The target was the glutaredoxin domain-containing protein from Clostridiales bacterium.

Target sequence: MKINIEKAVDITNTCLCCNTIKEIEEKLKEYNEKNKTEYTLEIKCFLYTTNDCGICALAKNLIKSQNLKIQVIHAESDQQIEYLRENNVHSFPALEIKAGEKTEFITGSEAGAYIASNMSKFK

Starting minibinder sequence: GKEKFKKLLDKFIEKIEKLGLAENESVKAALKLIRTAAKEKPDSDSAMDSLKEEIEELEEFEGKELTEEVEERIIKNVYVYAFKVQGAAQQ

Modelled complex:
């Protein structure tokens, strides 16, 4: 039986930005073996952008030209903006790496540099 | 200061061109932003040191065949620098 582990696994103590996807998957495999479970984890990546943002434009170009698995979101609704503020995101672009309920953000030019430095993570 | 930075930037661009990436759309977009940022804040010691490091990293690829792996590493270097320079210009 396979169940989404969004709320069931201590993988949430794993730094998503600090580890490769393979490393995160290996930690999940170890958890499943020790606990006799078959949890899976879906990792999603989002880049929040806004108008008149040169860094956003550069990051979008990198994502598109390198076919990176990052969903670009133009942050315009009040709900989207409030979500970002609740997560202490105050600048664009904002890269979100999400695994179930666990999320991590990198913002500004550092978000772009992170994507460029870790392109294999997003392929 | 400003003249030394321009010379280093020209050297960086020249190495990218010699590696065969002058017409790569990803690279062209990044170089345009680097040139724009260089006009606005051209002479920080940190920006100069960063550019020297990027030039040294590109030298690793001299004489190598332009494989997908090499191209990806060069695109990484160009974009990392572009993001650093663009971030500094906006602060």
């Amino acid at each position: 039986m396979k169940i989404n582990i969004e709320k069931a696994v201590d993988i949430t103590n794993t730094c998503l930005c600090c580890n490769t996807i393979k490393e995160i998957e290996e930690k999940l495999k170890e958890y499943n073996e020790k606990n006799k479970t078959e949890y899976t984890l879906e990792i999603k990546c989002f880049l929040y952008t806004t108008n008149d943002c040169g860094i956003c434009a550069l990051a979008k170009n990198l994502i598109k030209s390198q076919n990176l698995k990052i969903q670009v979101i133009h942050a315009e609704s009040d709900q989207q903006i409030e979500y970002l503020r609740e997560n202490n995101v105050h600048s664009f672009p904002a890269l979100e790496i999400k695994a179930g309920e666990k999320t991590e953000f990198i913002t500004g030019s550092e978000a772009g540099a992170y994507i460029a430095s870790n392109m294999s993570k997003f392929k | 200061g400003k003249e030394k930075f321009k010379k280093l930037l020209d050297k960086f661009i020249e190495k990218i061109e010699k590696l065969g990436l002058a017409e790569n759309e990803s690279v062209k977009a990044a170089l345009k932003l680097i040139r724009t940022a260089a006009k606005e804040k051209p002479d920080s010691d940190s920006a100069m040191d960063s550019l020297k490091e990027e030039i040294e990293e590109l030298e690793e690829f001299e004489g190598k065949e332009l494989t997908e792996e090499v191209e990806e590493r060069i695109i990484k270097n160009v974009y990392v620098y572009a993001f650093k320079v663009q971030g500094a210009a906006q602060q």

All structures and outcomes here were predicted by computation, and none was checked by experiment.

The first candidate paired S26L with L33K, both in the binder's second helix, and the verdict was weaker predicted binding. S26 had hydrogen-bonded to target S65, whereas leucine, lacking a hydroxyl, could only rest against it. L33 had packed against target L58, but lysine merely grazed G54 and L58, bringing a charge to a nonpolar patch. Binder I75 also lost contact with target Q66. Either mutation could have been responsible, and the starting design remained the baseline.

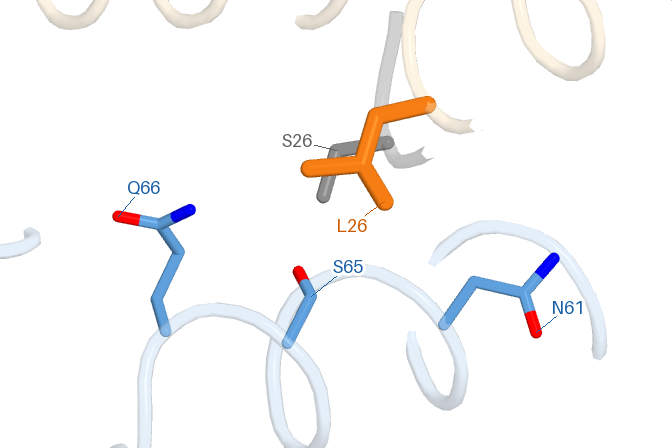
S26L is shown near target N61, S65 and Q66, with the old side chain in gray, the new one in orange and the target's residues in blue. In every panel, a dashed line is a polar contact in that particular model; some don't hold up in repeat predictions, and the text doesn't count them.

There was reason to expect that Y79F with F83M, both in the fourth helix, would make binding far weaker. Y79 had packed against target L58 and L62 and hydrogen-bonded to N61, while F83 had lain against I55, L58, A59, G112, A113 and A116. The mutations removed the tyrosine's hydroxyl and swapped the ring at 83 for a flexible chain. This candidate could not be placed reliably on the target, so there were no new contacts to interpret, and it was set aside.

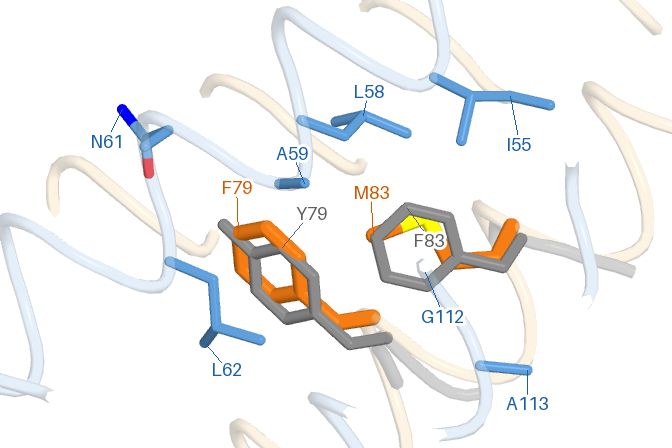
Y79F and F83M are shown with target I55, L58, A59, N61, L62, G112 and A113.

For S26Q with K76T, the prediction was unfavorable. Glutamine still made a hydrogen bond, now to the backbone of target S65, and packed against that residue. In the fourth helix, K76 had leaned on target S117, but the shorter threonine only skimmed A116, S117 and M119. Binder I75 again lost target Q66. Keeping a polar group at 26 was therefore not enough to save this pair, though the cost could have come from either position. Neither mutation was kept.

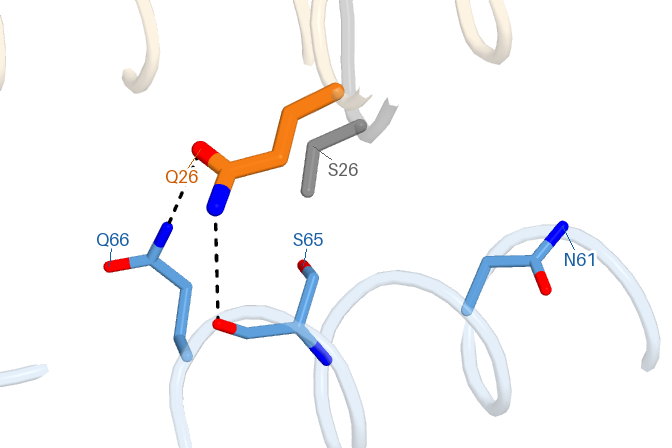
S26Q is shown beside target N61, S65 and Q66.

Following A29P, the target was predicted to be bound better than by the baseline. Alanine, in the second helix, had made only glancing contact with target L58 and N61, whereas proline packed against N61. Proline often disrupts a helix, but it can be tolerated near the beginning of one, and here its compact ring may have filled a small gap while stiffening the backbone. A29P was carried into the new baseline, in which Y79 no longer showed its hydrogen bond to N61.

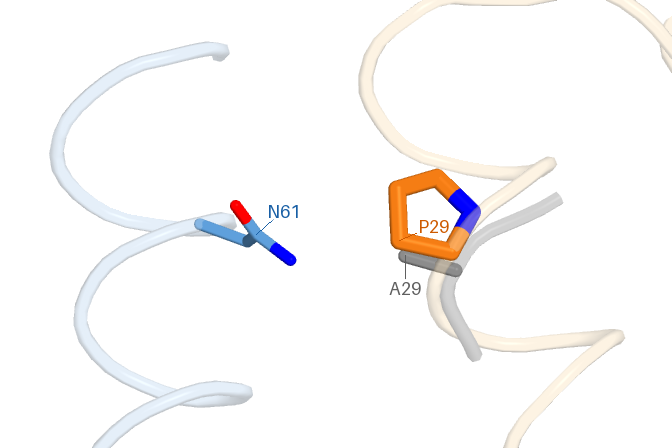
A29P is shown next to target N61.

Were the binder to take on Y79W, the predicted result would be a large loss of binding. Tryptophan kept the tyrosine's packing against target L58 and L62 and added N61. Elsewhere, binder K76 reached target M119 and binder F83 reached L62. However, S26 lost its hydrogen bond to target S65, and the salt bridge between binder E72 and target K123 disappeared. The larger ring may have shifted the binder enough to break these polar links, a price the extra packing did not repay. The baseline stood.

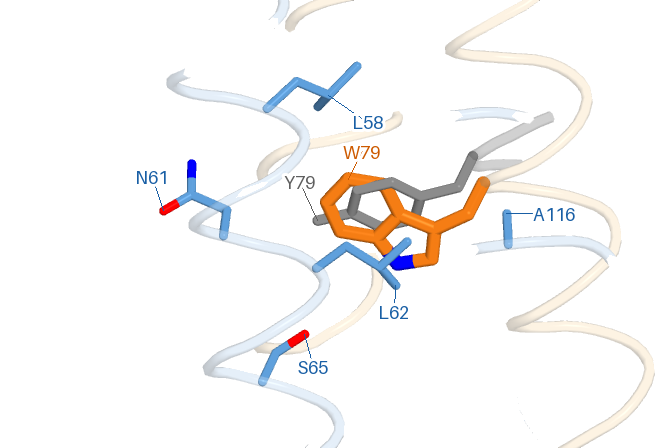
Y79W is shown among target L58, N61, L62, S65 and A116.

With E72M and Y79I, both in the fourth helix, the upshot was much weaker predicted binding. Uncharged methionine could not replace the salt bridge to target K123 and only brushed Q66. Isoleucine held on to target L62 but not L58. In the second helix, P29 and A30 gained contact with L58, and L33 with G54, while S26 lost its hydrogen bond to Q66. The binder seemed to have settled differently after losing both a charge and a ring, and the pair was dropped.

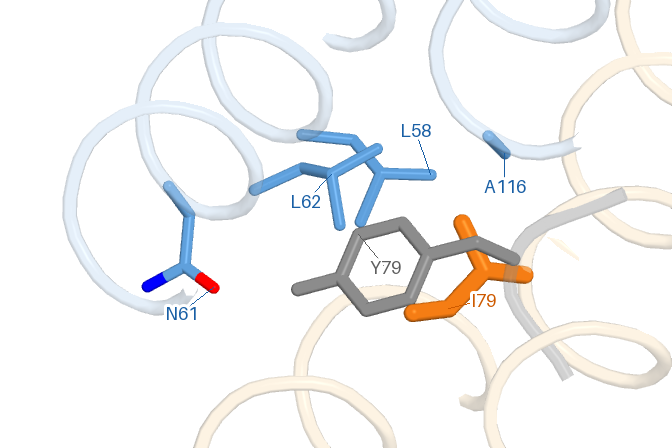
Y79I is shown with target L58, N61, L62 and A116.

L19M was expected to make binding neither stronger nor weaker. This position lay in the first helix, where neither leucine nor methionine had any lasting contact with the target. Binder I75 picked up a contact with target M119, without apparent benefit. Exchanging similar hydrophobic side chains away from the interface is often uneventful, and the baseline kept its leucine.

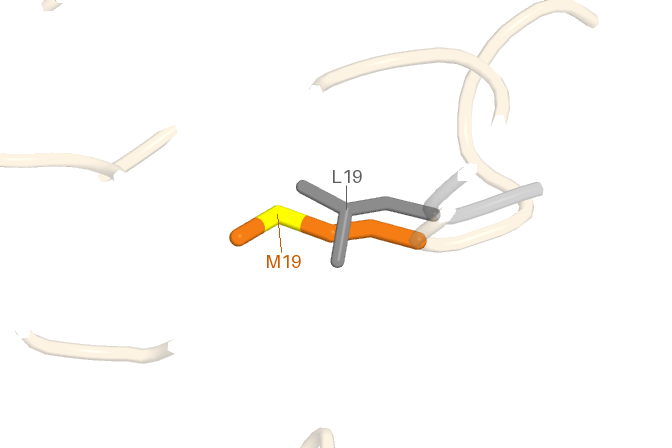
L19M is shown with no target residue near enough to be drawn.

For S26L on its own, the forecast was strongly unfavorable. In this baseline, the serine hydrogen-bonded to both S65 and Q66 of the target, and leucine offered only packing against S65 in return. Binder K76 also moved from target S117 to M119. With no second mutation to share the blame, this candidate suggested that a small hydrogen-bonding side chain suited this polar patch much better than a bulkier, greasy one. S26 stayed.

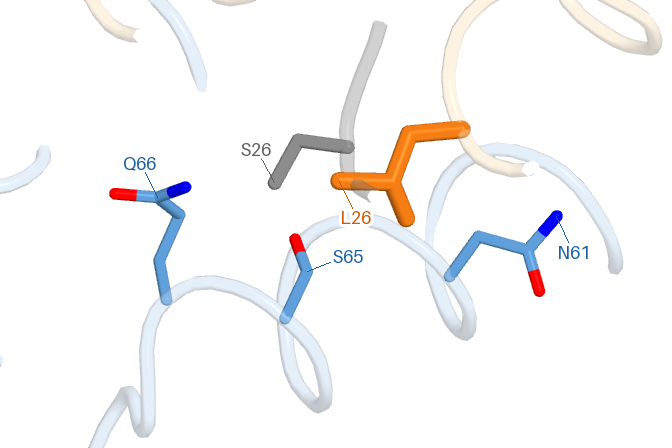
S26L is shown alongside target N61, S65 and Q66.

After P29Q, the binder was predicted to hold the target less well than the baseline did. Glutamine packed against target N61 just as proline had, so the contacts did not explain the difference. Since both alanine and glutamine fared worse than proline here, its advantage plausibly came from its shape or its restraint on the backbone, beyond simply touching N61. Proline was retained.

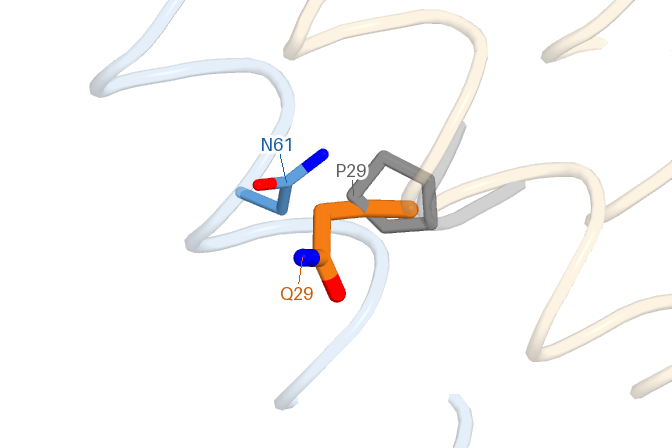
P29Q is shown beside target N61.

If the binder took on F83L, a loss of binding would be expected. Leucine preserved the contacts with target I55, L58 and G112 but no longer reached A59. Binder E72 and I75 gained contact with target M119, and K76 with A116, without making up the difference. Small residues such as glycine and alanine leave room on a helix surface, which the broad phenylalanine ring probably filled better than leucine could. F83 remained in the baseline.

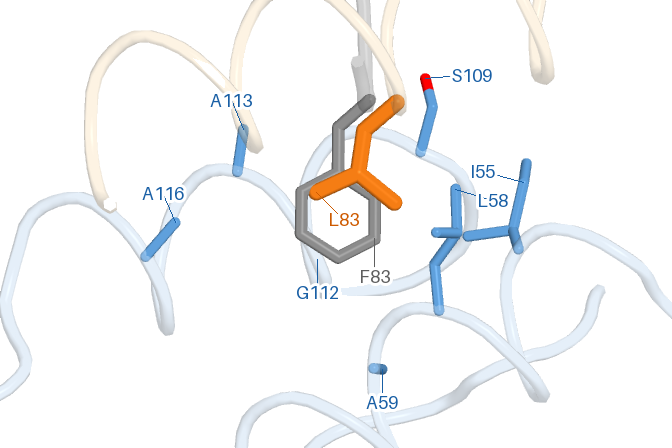
F83L is shown among target I55, L58, A59, S109, G112, A113 and A116.

The story for K76L with F83M was weaker predicted binding. Leucine at 76 kept the contact with target S117 and added A116, and methionine at 83 touched the same residues as phenylalanine had: I55, L58, A59 and G112. The contacts alone thus gave no reason for the decline. A flexible chain may touch the same neighbors as a rigid ring while fitting them less snugly, but losing the lysine could also have mattered. Both mutations were discarded.

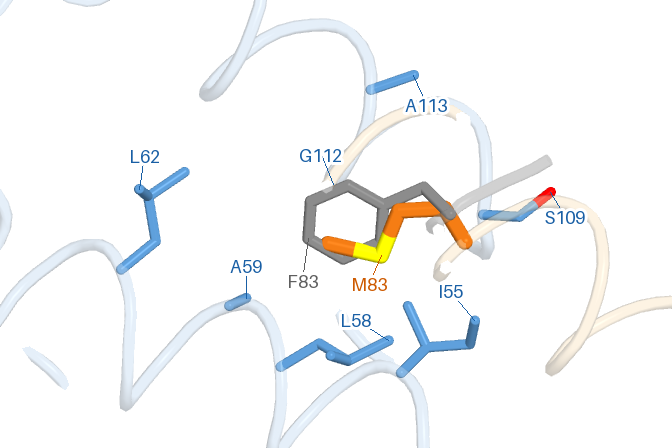
F83M is shown with target I55, L58, A59, L62, S109, G112 and A113.

There were grounds to expect that E3H with L33F would strengthen binding. Position 3, in the first helix, made no steady contact with the target before or after. At 33, phenylalanine kept the leucine's packing against target L58 and extended it to G54. Glycine has no side chain, so a flat ring can lie close against it. That made L33F the more natural explanation, although neither mutation was tested alone. Both entered the baseline.

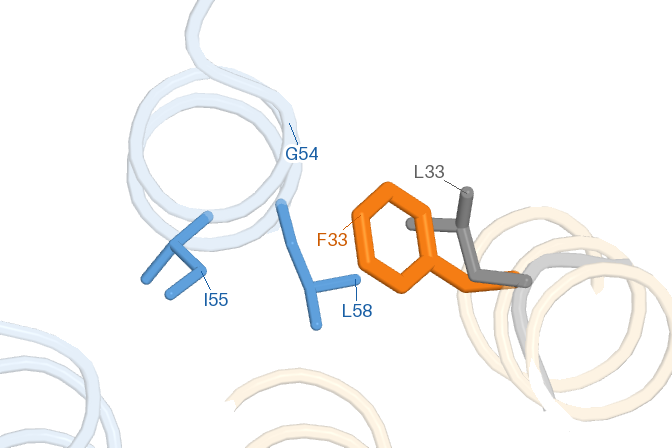
L33F is shown near target G54, I55 and L58.

For L19M with K84R, the prediction was essentially no effect. Methionine at 19 again stayed clear of the target. Position 84 lay in the fourth helix, right after F83, yet neither lysine nor arginine engaged the target consistently in this comparison. Both exchanges preserved the character of the side chain, one hydrophobic and the other positively charged, which fitted the unchanged outcome. Neither was adopted.

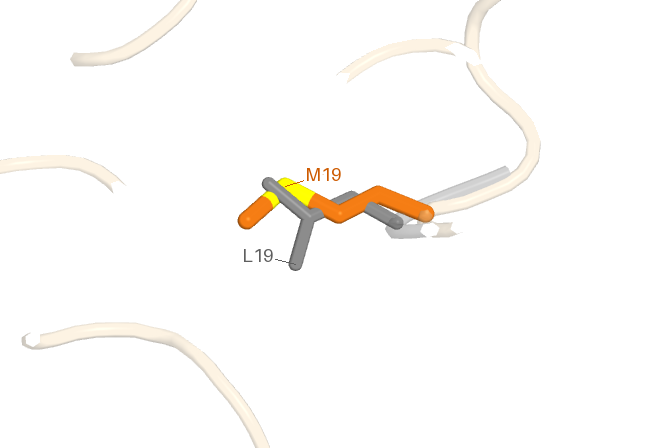
L19M is shown without target residues, as none lies close enough.

Following A82F, the target was expected to be bound less tightly than by the baseline. Alanine, in the fourth helix, had hardly reached target L58, and phenylalanine packed against it. Hydrogen bonds to target N61 appeared from Y79 and the backbone of S26, and binder K84 met target A113. Against these gains, binder E25 lost target S65 and binder Q86 lost I55. With F33, Y79 and F83 already gathered around L58, another ring may have crowded the interface. Alanine was kept.

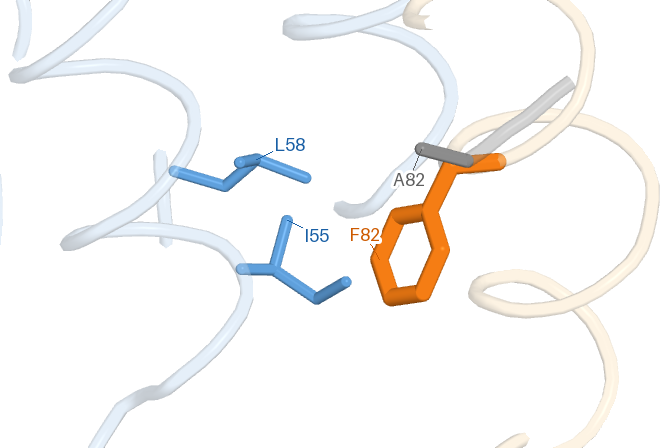
A82F is shown next to target I55 and L58.

Were the binder to acquire E17N and V80I, no real change in binding would be predicted. Position 17, in the first helix, was out of steady contact with the target either way. In the fourth helix, valine at 80 had packed against target A116, and isoleucine packed against S117 instead. The slightly larger branched side chain appeared to trade one neighbor for the next, and the baseline was left as it was.

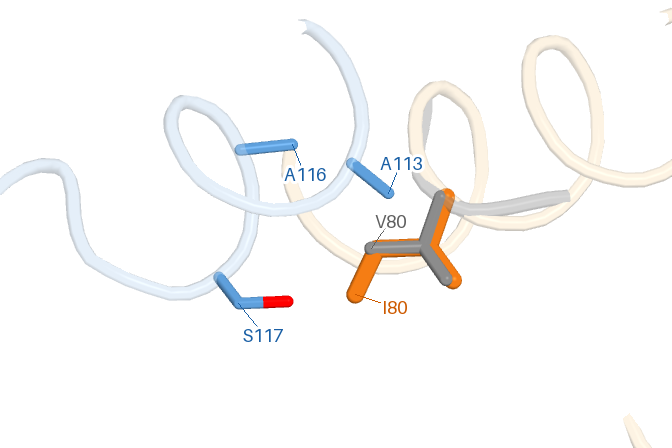
V80I is shown with target A113, A116 and S117.

As for K84R alone, predicted binding came out about the same. Lysine had made no persistent contact, while arginine this time packed against target A113. A long, mobile side chain can touch the rim of an interface without contributing much, and that seemed to be the case here. The mutation was not taken up from this candidate.

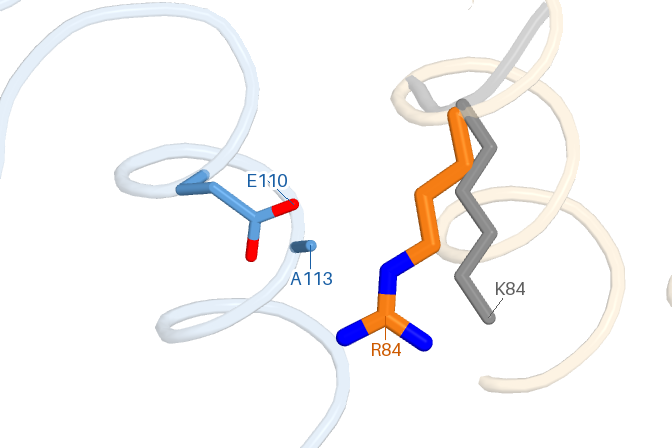
K84R is shown near target E110 and A113.

There was reason to expect that S26K with I75V would weaken binding. Lysine lay against target S65 but reproduced neither of the serine's hydrogen bonds, to S65 and Q66. In the fourth helix, isoleucine at 75 had packed against Q66, which the shorter valine scarcely reached. Binder F83 gained target A116, while binder E25 lost S65. Both mutations loosened contacts around the same polar patch, so their effects could not be separated, and neither was kept.

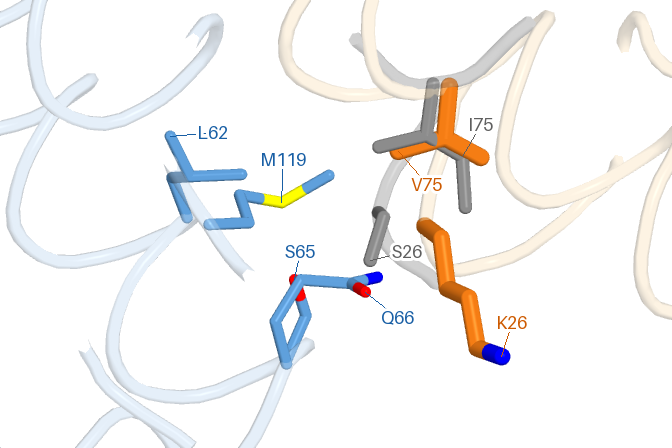
S26K and I75V are shown with target L62, S65, Q66 and M119.

For S50K with K84R, the prediction was favorable. Neither position 50, in the third helix, nor position 84 held a steady contact with the target before or after, so the contacts left the gain unexplained. K84R alone had made little difference on the same baseline, which pointed to S50K or to the combination. Lysine might have stabilized the helix or altered long-range electrostatics, but these were only conjectures. Both mutations were carried forward.

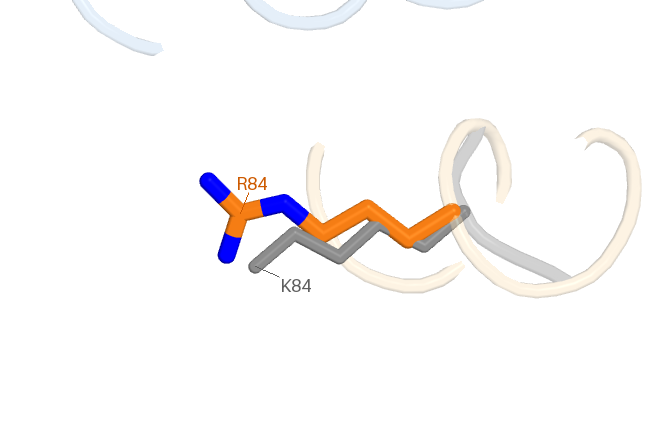
K84R is shown with no target residue within drawing distance.

That candidate was the best design overall, carrying E3H, A29P, L33F, S50K and K84R. It was predicted to bind far better than the starting design, and its interface was modelled with confidence.

Final sequence: GKHKFKKLLDKFIEKIEKLGLAENESVKPALKFIRTAAKEKPDSDSAMDKLKEEIEELEEFEGKELTEEVEERIIKNVYVYAFRVQGAAQQ

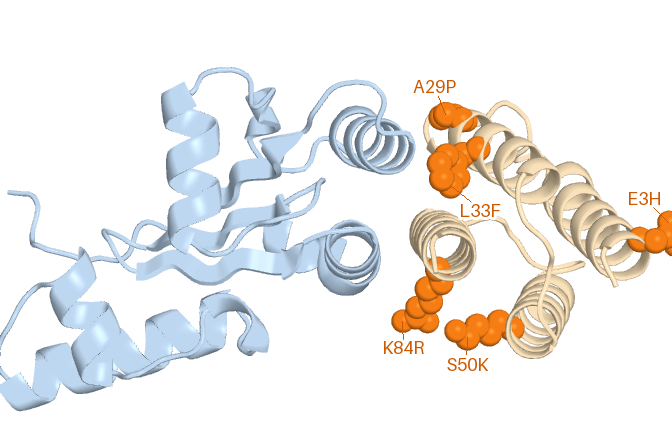
The final complex is shown with the target in pale blue, the binder in pale orange and the side chains that differ from the start as orange spheres.

Taken together, the predictions favored a binder whose second and fourth helices covered the nonpolar patch around target L58 with well-fitted aromatic rings. F83 lay against I55, L58, A59, G112 and A113, and Y79 against L58 and L62. F33, which arrived as part of a pair, covered G54 and L58. Around this center, the predictions favored proline at binder position 29 against target N61, and a small hydrogen-bonding serine at 26 for target S65 and Q66.

The best design also kept binder E72 paired with target K123, I75 against Q66 and K76 against S117, although these were changed only alongside other mutations. Binder E25 on target S65, V80 on A116 and Q86 on I55 completed the interface, with isoleucine apparently tolerated at 80.

The predictions argued against leucine at 83, tryptophan at 79, a bulky ring at 82, and leucine at 26 or glutamine at 29. Less directly, they discouraged lysine at 33, long side chains at 26, and giving up the tyrosine at 79 or the negative charge at 72. Several candidates gained contacts and still fared worse, so the predictions favored added bulk only where it left the surrounding packing and polar links intact.